# Mutating an antibody Fv against phosphoribosylglycinamide formyltransferase

The target, phosphoribosylglycinamide formyltransferase: MSLRVAILLSGSGSNMAALADSMTGLHPARPCLVLSNVPGAGGLERAAERDIPTATVDHRPFKGDRAAFEAALQDRLVEAAPDLVCLAGFIRILTAPFIASWEGRMLNIHPSLLPKYRGLDTHARALAAGDIEAGCTVHEVTAELDDGPILGQARVPIRPGDTPDSLAARVLKAEHELYPSVLRRVAEGERSPLLLG

The starting Fv, numbered sequentially along each chain: VH: QVQLQQSGPELVRPGVSVKISCKGSGHTSRYSEMHWVRQSHVKSLEWIGVIHIFVEVTNYNQRFKGKATMTVDKSSSTAYLELARLTSEDSAIYYCSRIETDGDVAMEYWGQGTTLTVSS VL: DIMLTQSPLSLPVSLGDQASISCRSSQGLTLSSGVTPLEWYLQKPGQSPKLLIYKVSNRFSGVPDRFSGSGSGTDFILKISRVEAEDLGVYYCFQPLQTQLTFGGGTKLEIK

This is the structural model for those sequences.
Amino acid sequence: MSLRVAILLSGSGSNMAALADSMTGLHPARPCLVLSNVPGAGGLERAAERDIPTATVDHRPFKGDRAAFEAALQDRLVEAAPDLVCLAGFIRILTAPFIASWEGRMLNIHPSLLPKYRGLDTHARALAAGDIEAGCTVHEVTAELDDGPILGQARVPIRPGDTPDSLAARVLKAEHELYPSVLRRVAEGERSPLLLG
Amino acid sequence: QVQLQQSGPELVRPGVSVKISCKGSGHTSRYSEMHWVRQSHVKSLEWIGVIHIFVEVTNYNQRFKGKATMTVDKSSSTAYLELARLTSEDSAIYYCSRIETDGDVAMEYWGQGTTLTVSS
Amino acid sequence: DIMLTQSPLSLPVSLGDQASISCRSSQGLTLSSGVTPLEWYLQKPGQSPKLLIYKVSNRFSGVPDRFSGSGSGTDFILKISRVEAEDLGVYYCFQPLQTQLTFGGGTKLEIK
Repeated sequence: MSLRVAILLSGSGSNMAALADSMTGLHPARPCLVLSNVPGAGGLERAAERDIPTATVDHRPFKGDRAAFEAALQDRLVEAAPDLVCLAGFIRILTAPFIASWEGRMLNIHPSLLPKYRGLDTHARALAAGDIEAGCTVHEVTAELDDGPILGQARVPIRPGDTPDSLAARVLKAEHELYPSVLRRVAEGERSPLLLG
Repeated sequence: QVQLQQSGPELVRPGVSVKISCKGSGHTSRYSEMHWVRQSHVKSLEWIGVIHIFVEVTNYNQRFKGKATMTVDKSSSTAYLELARLTSEDSAIYYCSRIETDGDVAMEYWGQGTTLTVSS
Repeated sequence: DIMLTQSPLSLPVSLGDQASISCRSSQGLTLSSGVTPLEWYLQKPGQSPKLLIYKVSNRFSGVPDRFSGSGSGTDFILKISRVEAEDLGVYYCFQPLQTQLTFGGGTKLEIK
């Protein structure tokens, strides 16, 4: 049977759409849930349009009680019974106990050529540093922010006159190619890094 | 110390629009969300809406759809509330409020309030 | 919309008294997760509101333990075990359910 993939997001869901659209035909995986911590995130509607079950676990009522939020999140994940969890623009930083529950089964995409530019504002930081290339990285999630085994990277040129927004758009297009490619490889049992560009 | 600074009081005629700003000193986390609330002697506190700053997703109270527009400028950490077609019923103190979560600690911040007076 | 009705509207007290403030919801507030996200705020004179209690009974950071919240279903109570001068102001209950967020009408805690 196909691997069951849950996709977690907080925003528009463009990476979720790319992942979902790639999981067709004889693909070794299929989407089983799209979940957001933000009510009304665009990705929820995009998932519903694709007949993928959706869920919302609003983080707001929990304030700083991360454990209670993650328990609610875990309940929805366990109900869907995914084999693999893909973070695709999910903005909540997950605790070590939560990540341990999914050890080896949780992926993330980060908009930099890790280990460069962990954290936020990656495109602005790459431009300010005078870099000639940027890109994105798909990696396994560990307790260290943006610091797990690399499963793939895609390199993207930085062009004269780029702004953070223009660079972000170019990198996002590469993300839409990289993440589905890595997902297929992981679903086929391949964990060696895929390099594009 | 982190504080939210709102733009100053406004006295306006009916029918015009106004844009209230709310700016925080310090860094905005990826979890930042900005709520807008108004307070009048008639209806007391009313929630207007929330904008999730990093992903720019908005949720509006139905009563304020078409009246209120929330935006954010992430580069300046400034949130805006625009109010259209003002009437005397829109006279109130308008507050912004932000919850920041950093690890297991949550911090709540409120602006000082912006008094809006719409002449009758 | 979910209506939150507070009582009393005004609660005169002496310093050191126990105070109780009621909030009734027009419908149950429990999310599918089992969490009931009822909150309490205090607005002191001339100040912005401040969060006191979330999830019915959890005190927010820095809130003294003389504040306690309780309740279930549609009926909720905020208690102050020993009122201090700094506790005077208007108390609001609040519900942050996904579709529409609403405040109660307020209860003014004031000196007799």

All structures and binding effects here come from computer predictions of the complex, and none has been measured.

Step 1. Heavy Ala106Ile, in CDR-H3, is paired with light Phe60Tyr, in CDR-L2. The alanine rests against target Lys63, while the phenylalanine has no lasting contact with the target. The pair comes out ahead in the prediction and becomes the running best. Ile106 covers both Lys63 and Gly64, and Tyr60 stays clear of the target. Extra nonpolar contact from the isoleucine is the likelier cause, though neither mutation is tested alone.

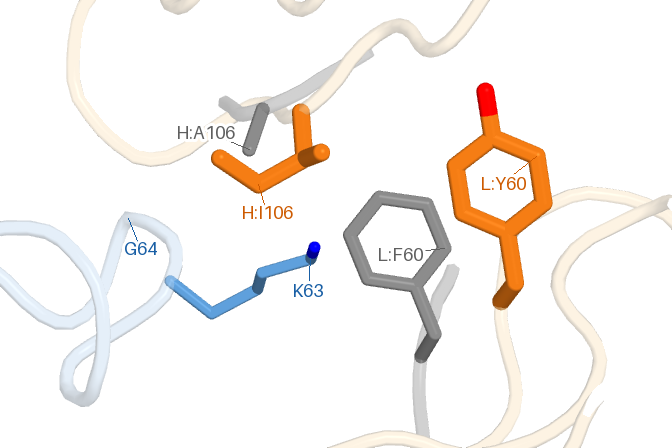
Heavy Ala106Ile and light Phe60Tyr with target Lys63 and Gly64, showing old side chains in gray, new ones in orange and target residues in blue. Here and below, any dashes link polar atoms that lie close in one sampled model; the discussion ignores those that don't recur across predictions.

Step 2. Heavy Val57Leu and heavy Glu108Phe are tried together. Val57, in CDR-H2, packs against target Val38 and Ala41, and Glu108, in CDR-H3, forms a salt bridge with target Lys63. Predicted affinity decreases sharply, so both are dropped. The modelled complex is too uncertain for new contacts to be read. Crowding at position 57, loss of the charge pair, or both could be responsible.

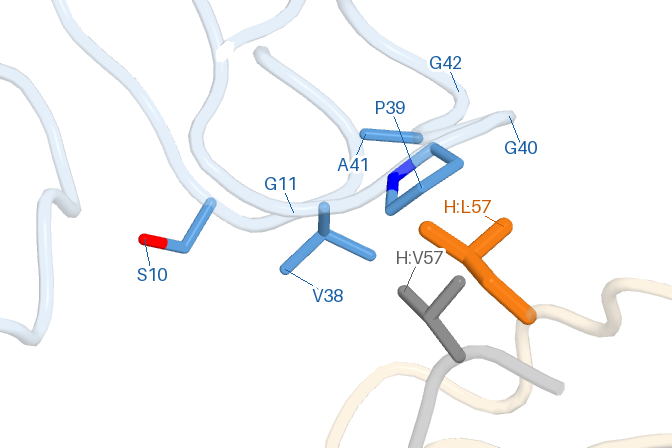
Heavy Val57Leu near target Ser10, Gly11 and Val38 through Gly42.

Step 3. Light Lys55Val replaces a CDR-L2 lysine that lies against target Asp65 and forms a salt bridge with it. The mutation is expected to hurt and is not kept. Valine only grazes target Pro61. Short and uncharged, it cannot pair with the aspartate, which probably explains the loss.

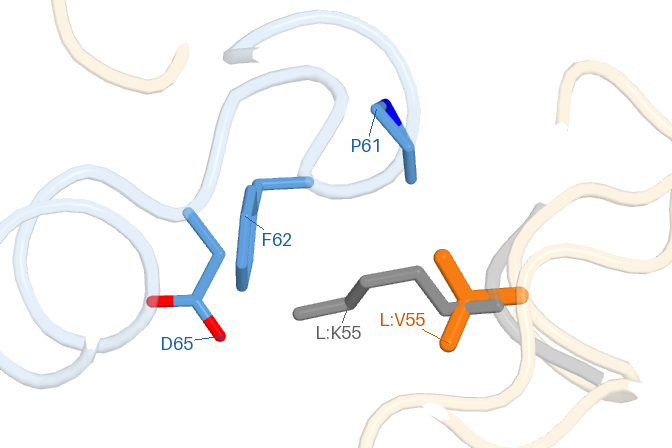
Light Lys55Val with target Pro61, Phe62 and Asp65.

Step 4. Heavy Asp104Asn accompanies light Pro37Thr. The CDR-H3 aspartate sits against target Arg66, and the CDR-L1 proline against target Pro61. This variant falls behind the running best in the prediction. Asn104 touches Gly64 and hydrogen-bonds to the Arg66 backbone, while Thr37 still meets Pro61. Removing a negative charge beside an arginine may be costly, as may giving up proline's rigidity, but the effects cannot be separated.

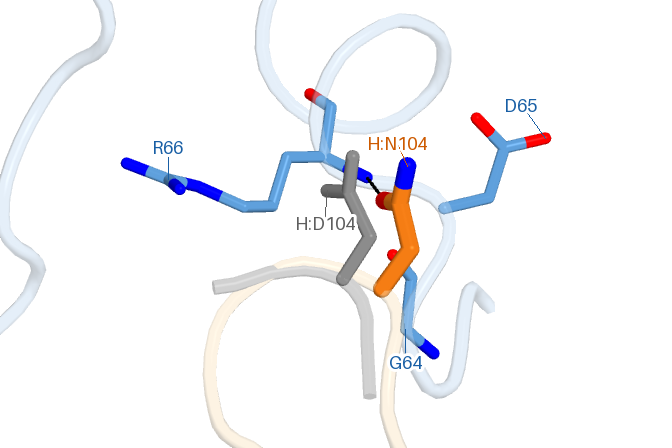
Heavy Asp104Asn with target Gly64, Asp65 and Arg66.

Step 5. Heavy Val55Asn is combined with heavy Gly103Glu. Val55, in CDR-H2, fits against target Ser10, Gly11 and Ile91, whereas Gly103, in CDR-H3, only brushes target Gly64 and Arg66. Predicted affinity decreases, and the running best stands. Asn55 trades the packing for a hydrogen bond to the Ser10 backbone, heavy Val57 loses Ala41, and Glu103 hardly reaches Arg66. The lost nonpolar contact is a plausible cause, although the glutamate may contribute.

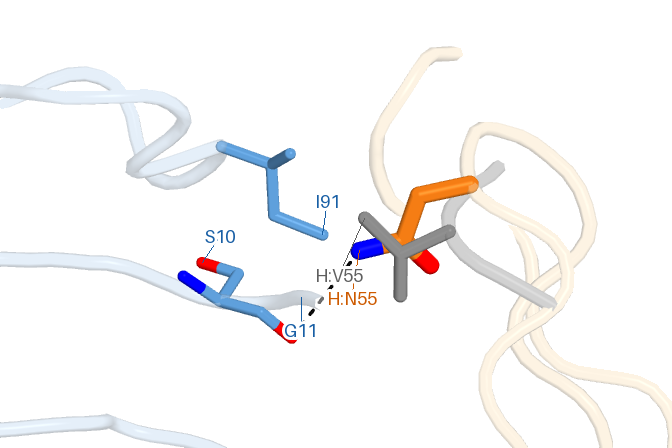
Heavy Val55Asn with target Ser10, Gly11 and Ile91.

Step 6. Heavy His52Gly removes a CDR-H2 ring that leans on target Val38. The design comes out far behind in the prediction and is set aside. Glycine makes no stable contact, and its neighbors suffer too: heavy Phe54 loses target Ile91 and Leu120, and heavy Val55 loses Gly11. This suggests that the histidine supports the whole loop, which a flexible glycine cannot do.

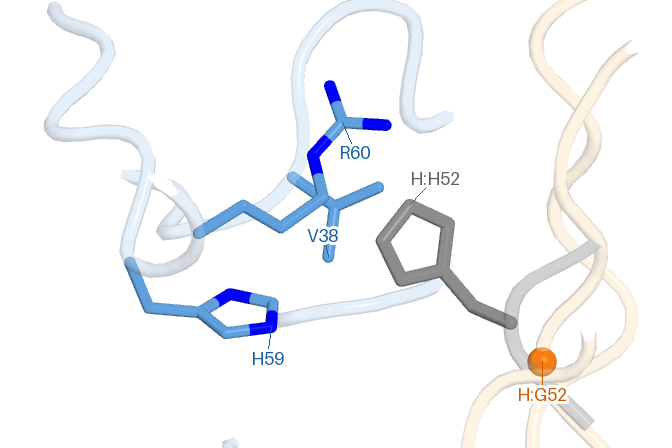
Heavy His52Gly with target Val38, His59 and Arg60.

Step 7. Light Tyr54Gln changes a framework residue that packs against target Lys63. This is expected to hurt binding, so the tyrosine stays. Glutamine makes only glancing contact with the lysine. An aromatic ring offers a broad face to a lysine's hydrocarbon stem, and the narrower amide seems a poor substitute.

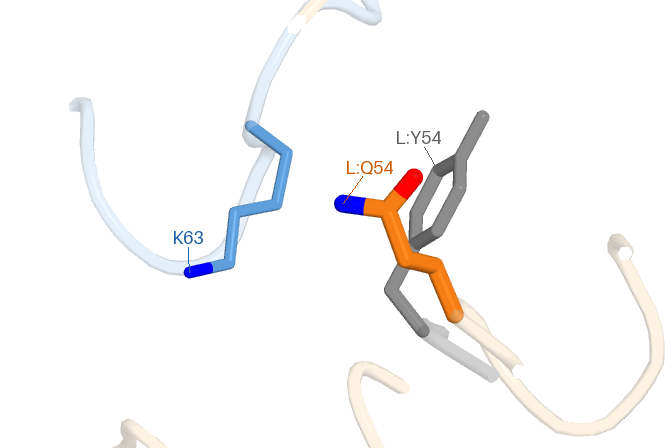
Light Tyr54Gln with target Lys63.

Step 8. Heavy Val57Ile adds a single carbon to the valine lying against target Val38 and Ala41. Predicted affinity drops steeply, and the mutation is discarded. Isoleucine keeps Ala41 but touches Gly11 in place of Val38. The site appears to have little room beyond a valine. That fits step 2, although the leucine there is not tested alone.

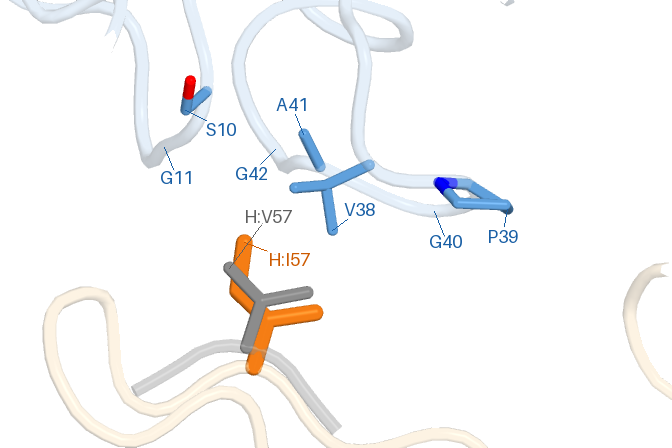
Heavy Val57Ile near target Ser10, Gly11 and Val38 through Gly42.

Step 9. Light Pro96Ile alters a CDR-L3 proline that only skims target Pro61. Predicted affinity increases, and this becomes the running best. Ile96 packs against both Arg60 and Pro61, and nearby light Thr99 now meets target Pro39. The longer nonpolar side chain probably fills space that proline leaves open, and freeing the backbone may let the loop settle closer.

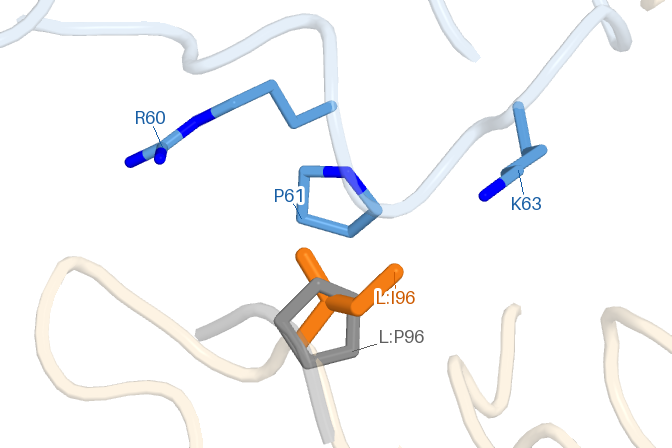
Light Pro96Ile with target Arg60, Pro61 and Lys63.

Step 10. Heavy Gly103Asp puts an acid in place of the glycine that lightly touches target Gly64 and Arg66. The prediction is essentially unchanged, and glycine is retained. Like the glutamate of step 5, the aspartate scarcely contacts Arg66. Being near an opposite charge seems to earn little when no salt bridge forms.

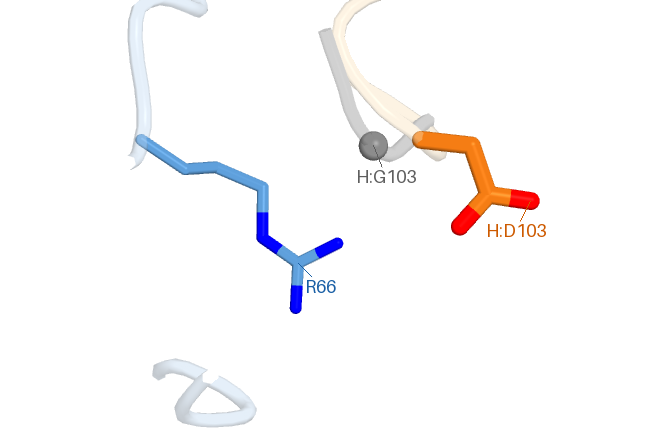
Heavy Gly103Asp with target Arg66.

Step 11. Heavy Glu33Gln comes with heavy Val50Lys. Glu33, in CDR-H1, hydrogen-bonds to target His59 and lies against Arg60, which Val50, in CDR-H2, just brushes. The pair is expected to hurt badly and is not carried forward. Gln33 keeps the His59 bond and Lys50 forms a salt bridge with target Asp58. Arg60 now packs against heavy His35 and Ile99, also hydrogen-bonding to the histidine. These gains do not explain the result. Perhaps removing an acid and adding a base makes the surroundings too positive for Arg60.

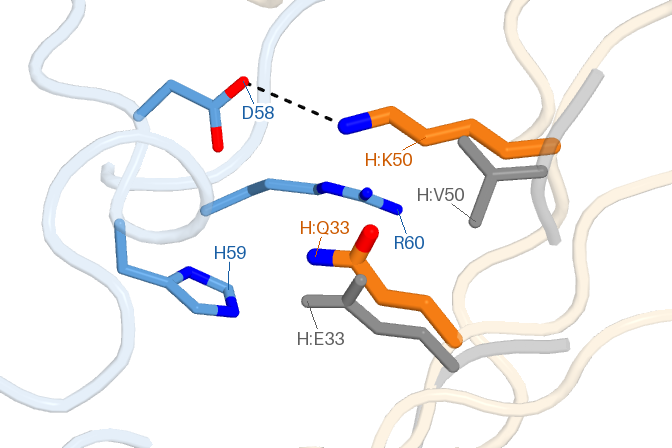
Heavy Glu33Gln and Val50Lys with target Asp58, His59 and Arg60.

Step 12. Heavy Ile106Gln is tried with light Val35Tyr. The isoleucine covers target Lys63 and Gly64, and the CDR-L1 valine packs against target Phe62. In the prediction the variant lands well behind, so neither is kept. Gln106 stays on Lys63 and hydrogen-bonds to the Gly64 backbone. Tyr35 spreads over Pro61, Phe62 and Ala68, bonding to the backbone of Pro61 and Phe62. The richer contacts leave the loss unexplained, though burying a polar amide or accommodating a bulky ring could carry a cost.

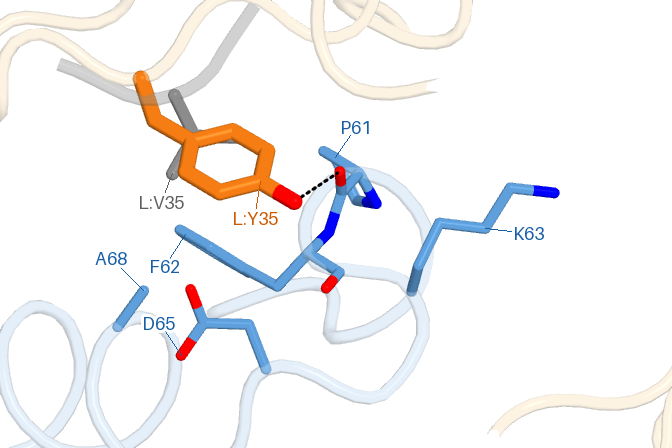
Light Val35Tyr with target Pro61, Phe62, Lys63, Asp65 and Ala68.

Step 13. Light Ser33Gly trims a CDR-L1 serine that touches target Phe62. Predicted affinity stays about level, and the running best is unchanged. Glycine has no persistent contact, and heavy Asp104 no longer packs against target Arg66. Neither bit of packing appears to contribute much.

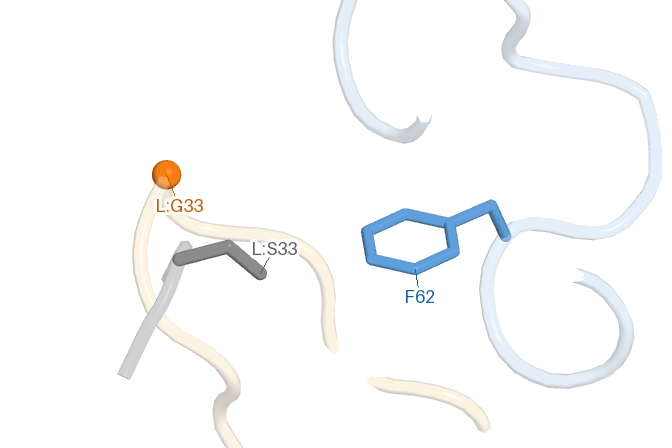
Light Ser33Gly with target Phe62.

Step 14. Light Pro37Phe places an aromatic ring where proline meets target Pro61. A large decrease in predicted affinity follows, and proline stays. Phe37 reaches both Pro61 and Phe62, and heavy Arg30 gains a hydrogen bond to the target Ile91 backbone. However, light Leu31 loses Pro61, heavy Asp104 loses its packing on Arg66, and the salt bridge from heavy Glu108 to Lys63 breaks. The ring probably pushes this target loop out of position. Since the smaller threonine of step 4 also belongs to a weaker prediction, proline's particular shape may matter as well.

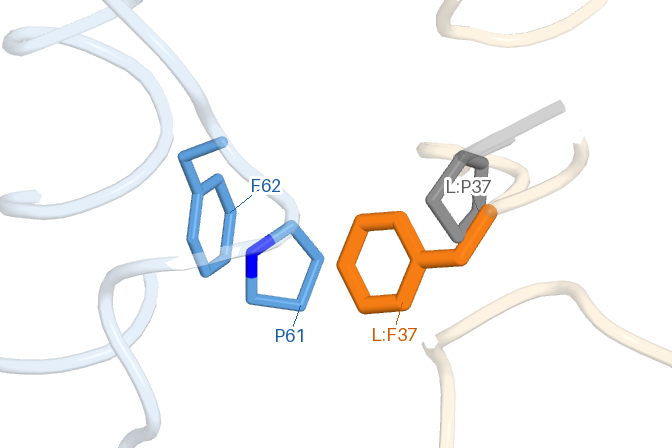
Light Pro37Phe with target Pro61 and Phe62.

Step 15. Heavy Thr101Asp changes a CDR-H3 threonine that makes only faint contact with target Gly64 and Arg92. It is expected to help and joins the running best. Asp101 packs against Lys63 and hydrogen-bonds to the Gly64 backbone, while its own backbone bonds to Arg92. Heavy Gly103 now makes backbone-to-backbone hydrogen bonds with Asp65 and Arg66. Heavy Arg30 swaps packing on Ile91 for a bond to its backbone, and heavy Tyr31 lets go of Ile93. The acid likely suits these basic surroundings and seats CDR-H3 more closely, outweighing the lost contacts.

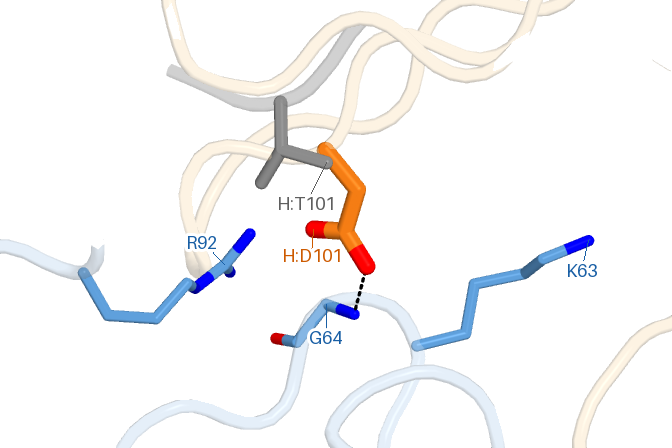
Heavy Thr101Asp with target Lys63, Gly64 and Arg92.

The best design overall carries heavy Thr101Asp and Ala106Ile with light Phe60Tyr and Pro96Ile. It comes out far ahead of the start in the prediction, with a confidently modelled interface.

Its sequence is: VH: QVQLQQSGPELVRPGVSVKISCKGSGHTSRYSEMHWVRQSHVKSLEWIGVIHIFVEVTNYNQRFKGKATMTVDKSSSTAYLELARLTSEDSAIYYCSRIEDDGDVIMEYWGQGTTLTVSS VL: DIMLTQSPLSLPVSLGDQASISCRSSQGLTLSSGVTPLEWYLQKPGQSPKLLIYKVSNRYSGVPDRFSGSGSGTDFILKISRVEAEDLGVYYCFQILQTQLTFGGGTKLEIK

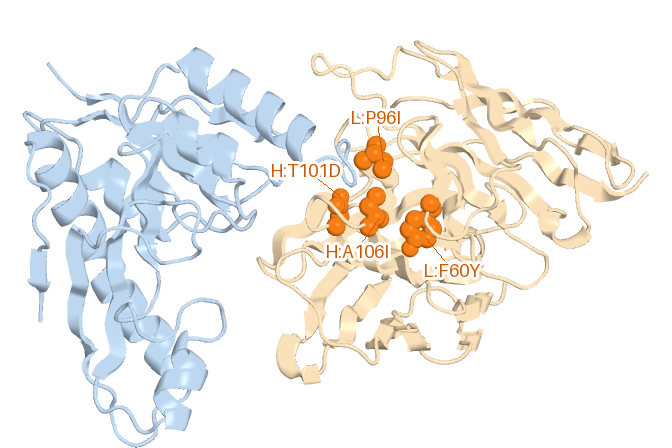
The whole final complex, with the target in pale blue, the binder in pale orange and side chains that differ from the start as orange spheres.

The predictions favor a binder that closely surrounds the target stretch from Arg60 to Arg66 with complementary charges. Target Lys63 is central, held by the acids heavy Glu108 and light Glu39, the aromatic light Tyr54, and heavy Asp101 and Ile106. Target Asp65 calls for a base at light 55, while Arg60 and Arg66 are met by acids at heavy 33 and 104, though those two are changed only in pairs. Around target Pro61 and Phe62, modest nonpolar side chains are preferred: isoleucine at light 96, proline at light 37 and, less certainly, valine at light 35.

On the patch formed by target Ser10, Gly11, Val38, Ala41 and Ile91, the predictions favor keeping CDR-H2 intact, with heavy His52 supporting Phe54 and with valines at 55 and 57. They argue against extra bulk at heavy 57 or light 37, against stripping the side chain from heavy 52, and against giving up salt bridges or snug packing. Light 33 and heavy 103 tolerate the single changes tried, though Gly103 is not retested once its backbone engages the target. New contacts seem to pay when they fill a gap and leave the main anchors in place.